Client: The target is a bacterial C-type lysozyme inhibitor domain-containing protein: MSISMLTGMVIFASGTVAAKEAYDGKSNFICATQGVMACVDGAICSKGQARDFDMPDFMMVDFKGKVIRAFYDGDKEATSPIKYMESSGSQLILQGVENNHGWSLAVHRESGRMNVGVSGSEVSFSLFGACQVL

The starting nanobody, numbered sequentially along the chain, is: QVQLVESGGGLVQAGGSLRLSCAASGSTVSFHLMGWYRQAPGKQREVVATSWERGSTFYADSVKGRFTISRDNDKNTVDLQMNNLKPEDTADYYCRAIRFPFSGDELQYWGQGTQVTVSS

A model of the two together, with the target as the first chain:
């Protein structure tokens, strides 16, 4: 897995992004999962990579479609509707439900760092990583 | 219909070893999480070890270094190699399997249990 720390913020040096606030709730972005913590039974936790827990390696936020597009190991993909969006100071927060599990994505608007909490009655996941504006 | 069937339990002297095996019959899909739990008389059920489909594992502190969980995803089996057994390992051991479907409801199954007795 190339986690390359998404110093890929360096990939796009074009100047148009410099004049505009990133993660504005309008511009699509993609996030890469760099690590996952999975907990079962409230306290039994394991660390690993997204593929170790069948979590997505990448999540693209499609504001026009109002969905998150999740990309998994093995070229699998899926969508989940965005049910709620809020900007609160330094973060953009998106929330939804998939397979009876609640998910909440928070992206720091300046840095692009992100966390996803996935909540179920038997298992929870924390995904962390970084995003890049498309 | 999915059933989890445990085997390998029995009576063993302290310091000995046993290997528990659990097979999921009736399922055409693998499980994201499989694991072993145990319940001693008068105590609540507790986790022993768990294994995610892609190899991530967890062990209770009381068994670390003595027990090893392994699984074969093609056969839908999970095994527990128990070494250096102690009287406090005496319990009914239960297999558990969970799948979190991409759509639809999650699927959870428990086995009927297999007794492990460790004599001093």

Consultant: All structures and binding effects here are computed estimates, which only experiments could confirm.

Client: How do W to I at position 52 and R to Y at position 54 affect binding?

Consultant: Negatively, by prediction. In the starting binder's CDR2, W52 rests against target A38, F53 and F125, while R54 forms a salt bridge with target D73. The variant cannot be placed reliably. Losing the broad ring or the charge could each matter.

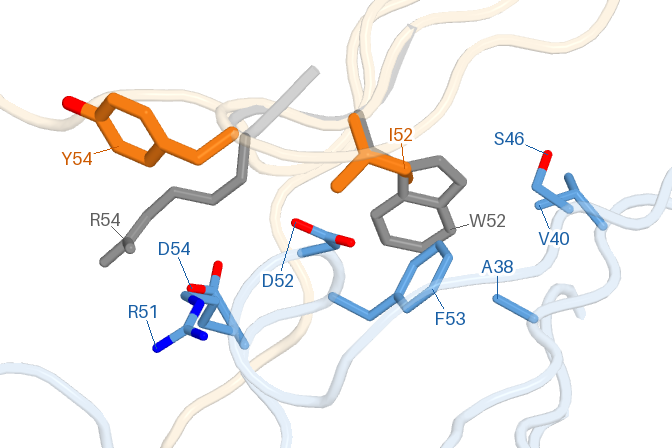
W to I at position 52 and R to Y at position 54, overlaid on the earlier pose near target A38, D52 and F53, with old side chains gray, new ones orange and target residues blue. Only one of the repeated predictions is pictured each time, with dashes for its possible hydrogen bonds; a bond that most other predictions lack is treated as absent in the text.

Client: Should I expect E to R at position 53, with R to S at position 96, to boost binding?

Consultant: No, a decline is predicted. Binder E53 sits near the like-charged target D54, so reversing its charge looks sensible. But serine cannot replace the salt bridges from CDR3's R96 to target D41 and E122, and any benefit may be swamped. No dependable pose emerges.

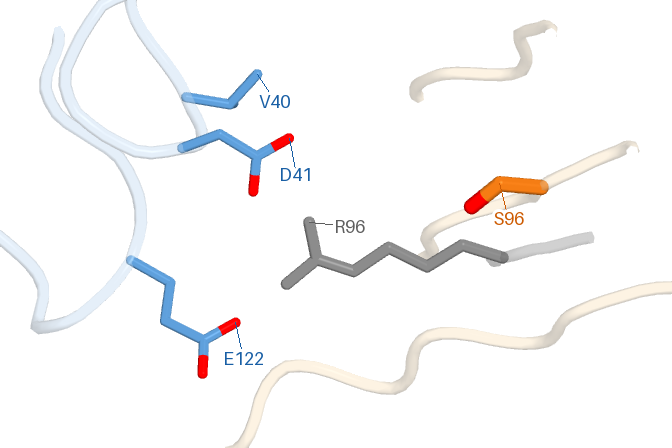
R to S at position 96, beside target V40, D41 and E122.

Client: How does F to Y at position 58, with F to N at position 102, rank against the current lead?

Consultant: Level with it in predicted binding. Binder Y58 lies against target I44 as phenylalanine did. In CDR3, N102 gives up contact with target A78 and a backbone hydrogen bond to target N99, suggesting that neither is essential. The starting sequence stays.

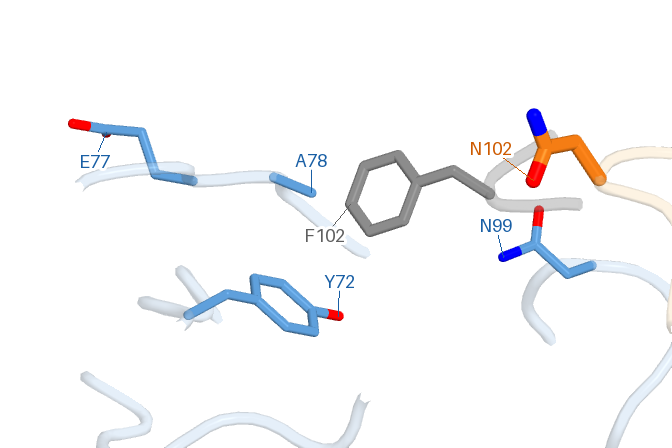
F to N at position 102, near target Y72, A78 and N99.

Client: What is the effect of W to F at position 52 and F to L at position 100?

Consultant: Negative, in the prediction. Both substitutions shrink hydrophobic side chains: binder W52 reaches target A38, F53 and F125, and binder F100 meets target V123. The smaller pair may leave this surface poorly covered, but the pose is too uncertain to tell.

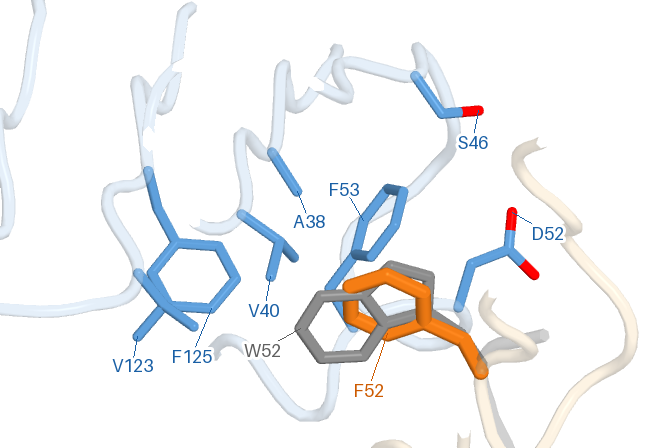
W to F at position 52, among target A38, V40, F53 and F125.

Client: Will W to L at position 52, with F to R at position 102, boost binding?

Consultant: No, expect a decline. Leucine offers less surface to target A38 and F53, and arginine puts a charge where the binder met target A78. Again there is no trustworthy pose. Every design replacing W52 has lost ground, which suggests the tryptophan matters, though each carried another substitution.

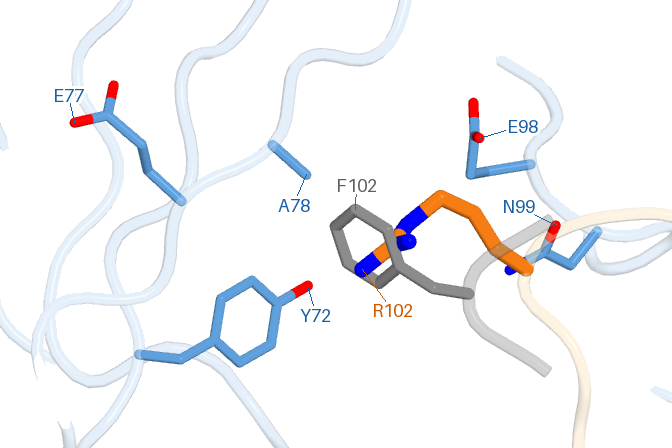
F to R at position 102, overlaid on the earlier pose near target Y72, A78 and E98.

Client: Where does F to M at position 31, with L to F at position 33, rank?

Consultant: Above the current lead in predicted binding, so both CDR1 substitutions are kept. Binder position 31 has no stable target contact either way. F33 meets target V40, as leucine did, and its ring may fill that space better, though the pair is not separated. Binder W52 and S56 now engage target S46, while the salt bridge to target D73 disappears.

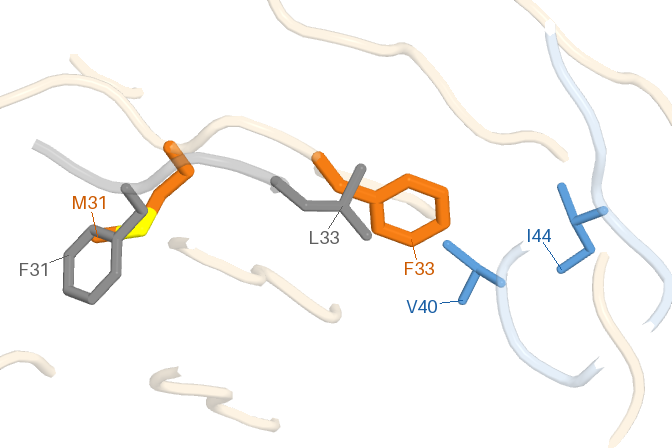
L to F at position 33 and F to M at position 31, with target V40 and I44.

Client: And the effect of R to I at position 54 and G to F at position 104?

Consultant: Strongly positive, by prediction, and this becomes the current lead. Binder R54 sat near the like-charged target R51; isoleucine removes that repulsion and lies against target D52 and F53. In CDR3, G104 offered only a backbone hydrogen bond to target N99. F104 nestles among target M55, P56, E98 and V118, its backbone bonding to target H101. Burying that ring plausibly helps, but the credit cannot be divided.

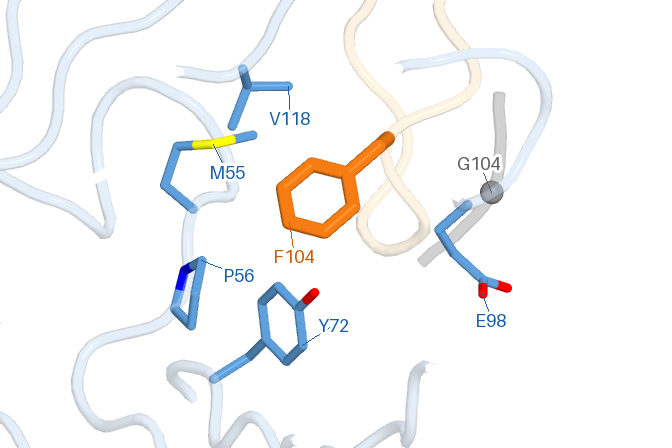
G to F at position 104, with the old binder overlaid on the new pose, among target M55, P56, E98 and V118.

Client: Should I expect a boost from S to D at position 103?

Consultant: No, expect essentially no change. Binder S103 hydrogen-bonds to target N99, which aspartate only grazes. The binder's neighboring F102 and D105 gain hydrogen bonds to that target loop, perhaps compensating. Serine stays for now.

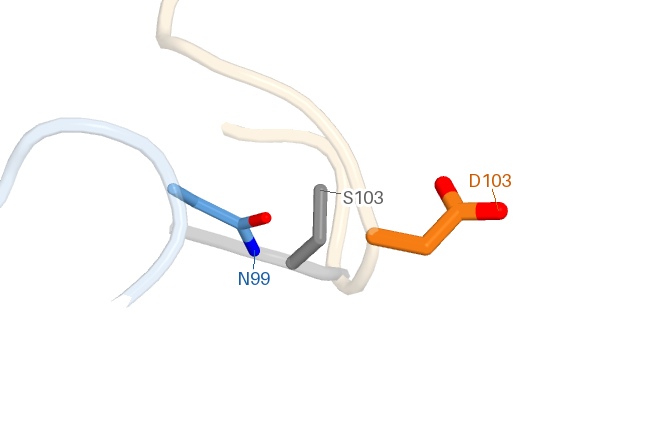
S to D at position 103, beside target N99.

Client: How does R to W at position 96 rank?

Consultant: Below the current lead, as modelled. Tryptophan still touches target D41, but the salt bridges to D41 and E122 are gone. With the earlier serine design, this suggests that the acidic patch wants a positive partner.

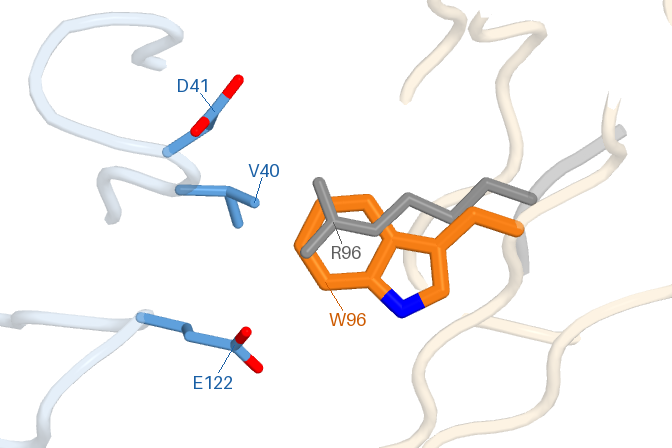
R to W at position 96, near target V40, D41 and E122.

Client: What does F to W at position 33 do to binding?

Consultant: The predicted effect is strongly negative. Binder F33 now spans target V40 and I44, whereas tryptophan keeps only V40. The pose shifts, pulling binder H32 and I54 away from target F53. The space seems to accommodate leucine or phenylalanine, but not a double ring.

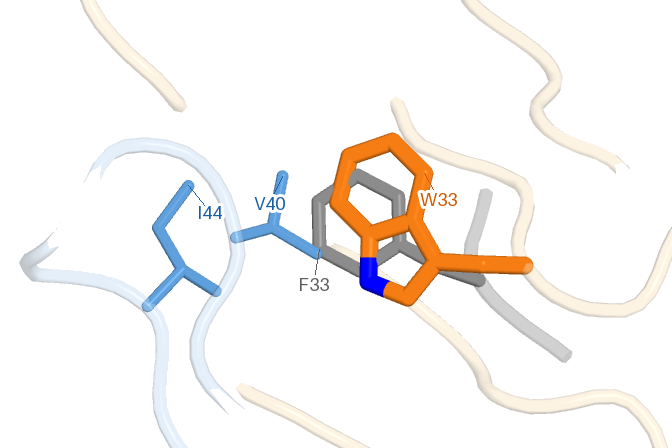
F to W at position 33, beside target V40 and I44.

Client: Should F to S at position 102, with Q to S at position 108, boost binding?

Consultant: No, little change is expected, and the current lead stands. Binder S102 loses the ring's contacts with target Y72 and K76, while S108 preserves the hydrogen bond to target E122. As with asparagine earlier, the ring at 102 appears dispensable.

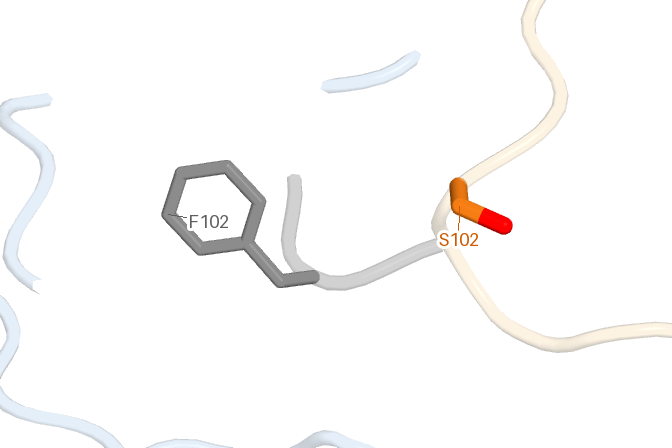
F to S at position 102, with the old binder overlaid on the new pose and no target residue close enough to draw.

Client: Where do you rank I to E at position 54, with E to S at position 106?

Consultant: Level in predicted binding, so neither is kept. Binder E54 trades contact with target D52 and F53 for a hydrogen bond to target S46. S106 retains glutamate's hydrogen bond to target H101 and contact with V123. Position 54 apparently need not be hydrophobic.

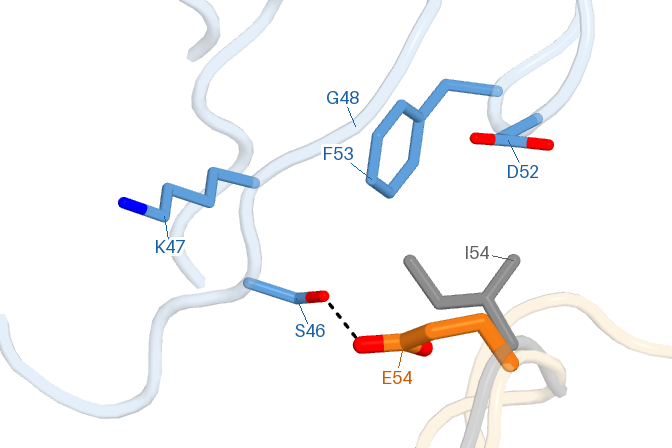
I to E at position 54, near target S46, D52 and F53.

Client: What is the effect of I to W at position 54 and S to R at position 56?

Consultant: Strongly negative, the prediction says. Binder W54 keeps target D52 and F53 and adds a hydrogen bond to S46, while R56 leans on target S46 without serine's hydrogen bond. Such large side chains may crowd CDR2, but the contacts alone hardly explain the size of the drop.

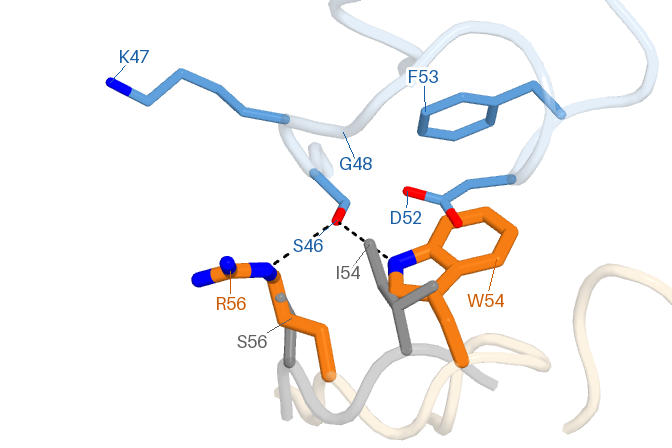
I to W at position 54 and S to R at position 56, near target S46, K47, D52 and F53.

Client: Can I expect a boost from T to W at position 50?

Consultant: No, expect a steep decline. Binder T50 shares target I44 with F58 in CDR2 and V47 in the framework. Tryptophan still meets I44, but both neighbors lose it, probably because the bulky ring holds them off.

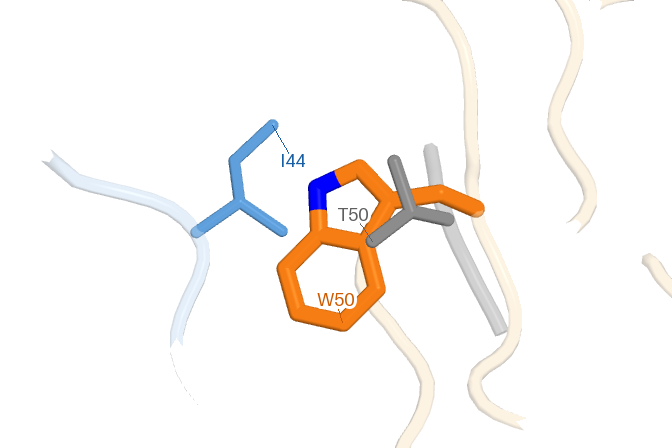
T to W at position 50, beside target I44.

Client: How does S to G at position 103 rank?

Consultant: Above the current lead in predicted binding, and it takes over. Where serine bonded to target N99, the glycine backbone hydrogen-bonds to both N99 and Y72, and binder F104 gains contact with target W103. Lacking a side chain, glycine may let CDR3 settle in a way that serine and aspartate do not.

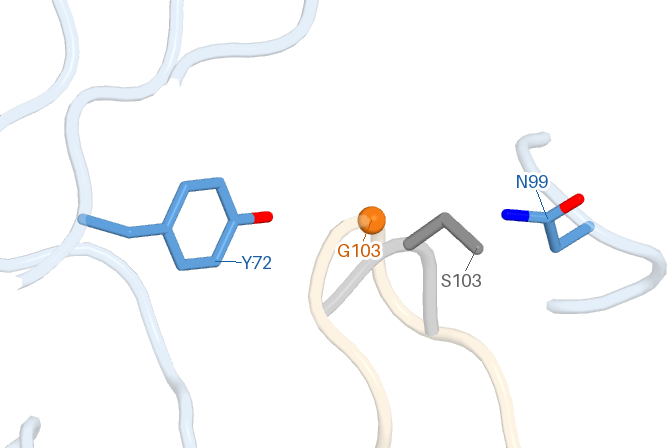
S to G at position 103, with target Y72 and N99.

Client: What is the effect of H to N at position 32?

Consultant: Negative, as computed. Binder H32 lies against target F53 and D54. Asparagine hydrogen-bonds to D54 but leaves F53, and binder G103 loses its backbone bonds. The new polar contact seemingly cannot replace the ring's fit.

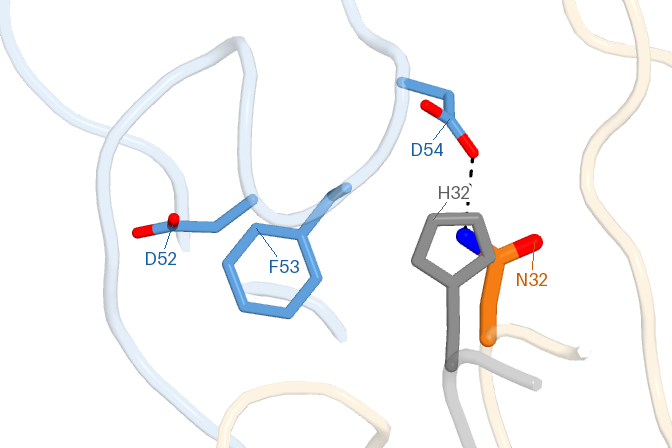
H to N at position 32, near target D52, F53 and D54.

Client: Should H to Y at position 32, with F to L at position 58, boost binding?

Consultant: No, a large decline is predicted. Binder Y32 keeps target F53 and D54, and L58 keeps target I44. Yet binder G103 again loses its backbone bonds, and F104 loses target M55. Histidine's particular shape may help seat CDR3, although the smaller leucine could also contribute.

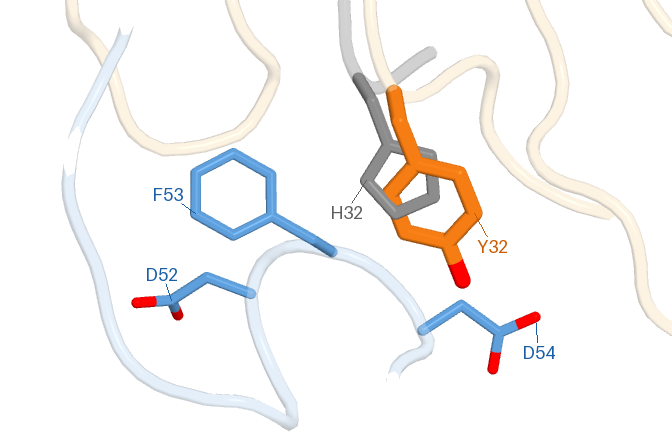
H to Y at position 32, near target D52, F53 and D54.

Client: How does S to Q at position 56, with F to H at position 100, rank?

Consultant: Far below the current lead in predicted binding. Binder Q56 keeps the hydrogen bond to target S46 and adds one to the backbone of K47. H100, however, leaves the hydrophobic target V123 and F125 for D54. Salt bridges from binder R96 to target E122 and binder R99 to target D54 also vanish. The polar ring is a plausible cause, though not an isolated one.

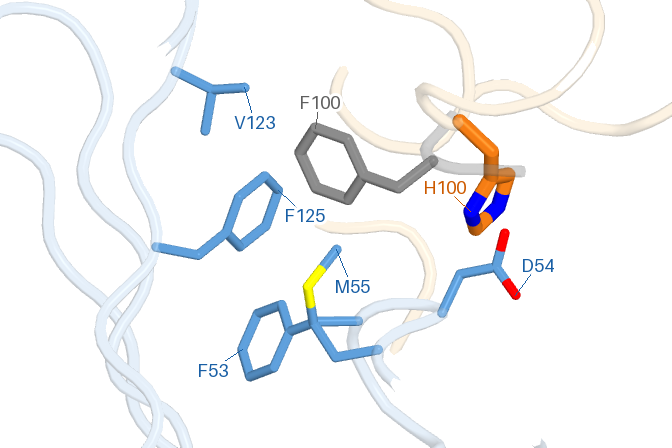
F to H at position 100, near target D54, V123 and F125.

Client: Which design is best overall?

Consultant: The one carrying M31, F33, I54, G103 and F104. It is predicted to bind far better than the start, with a confidently modelled interface: QVQLVESGGGLVQAGGSLRLSCAASGSTVSMHFMGWYRQAPGKQREVVATSWEIGSTFYADSVKGRFTISRDNDKNTVDLQMNNLKPEDTADYYCRAIRFPFGFDELQYWGQGTQVTVSS

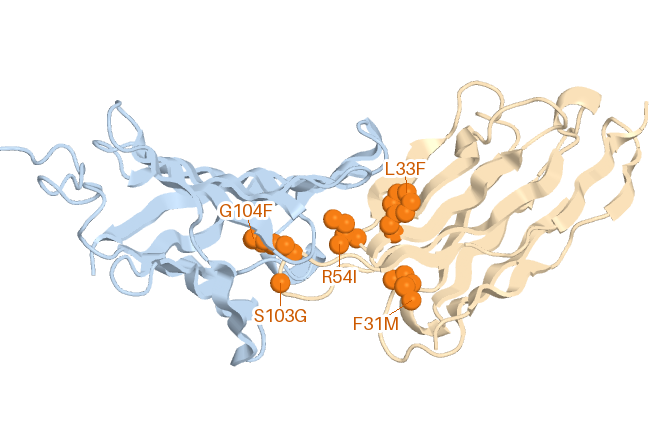
The whole final complex, with the target pale blue, the binder pale orange and side chains that differ from the start as orange spheres.

Client: What does this target want from a binder?

Consultant: The predictions favor well-fitted rings on its hydrophobic surfaces: binder F33 against target V40 and I44, W52 against target A38 and F53, F100 against target V123 and F125, and F104 among target M55, P56, W103 and V118. They also favor binder R96 facing target D41 and E122, histidine at binder position 32, and glycine at 103, whose backbone reaches target Y72 and N99. Binder positions 102, 106 and 108 appear tolerant, and 54 seems to accept isoleucine or glutamate.

The predictions argue against tryptophan at binder positions 33, 50 or 96 and, less certainly, against shrinking W52 or F100 or enlarging 54 and 56 together. Extra bulk looks useful only where there is room for it without displacing its neighbors.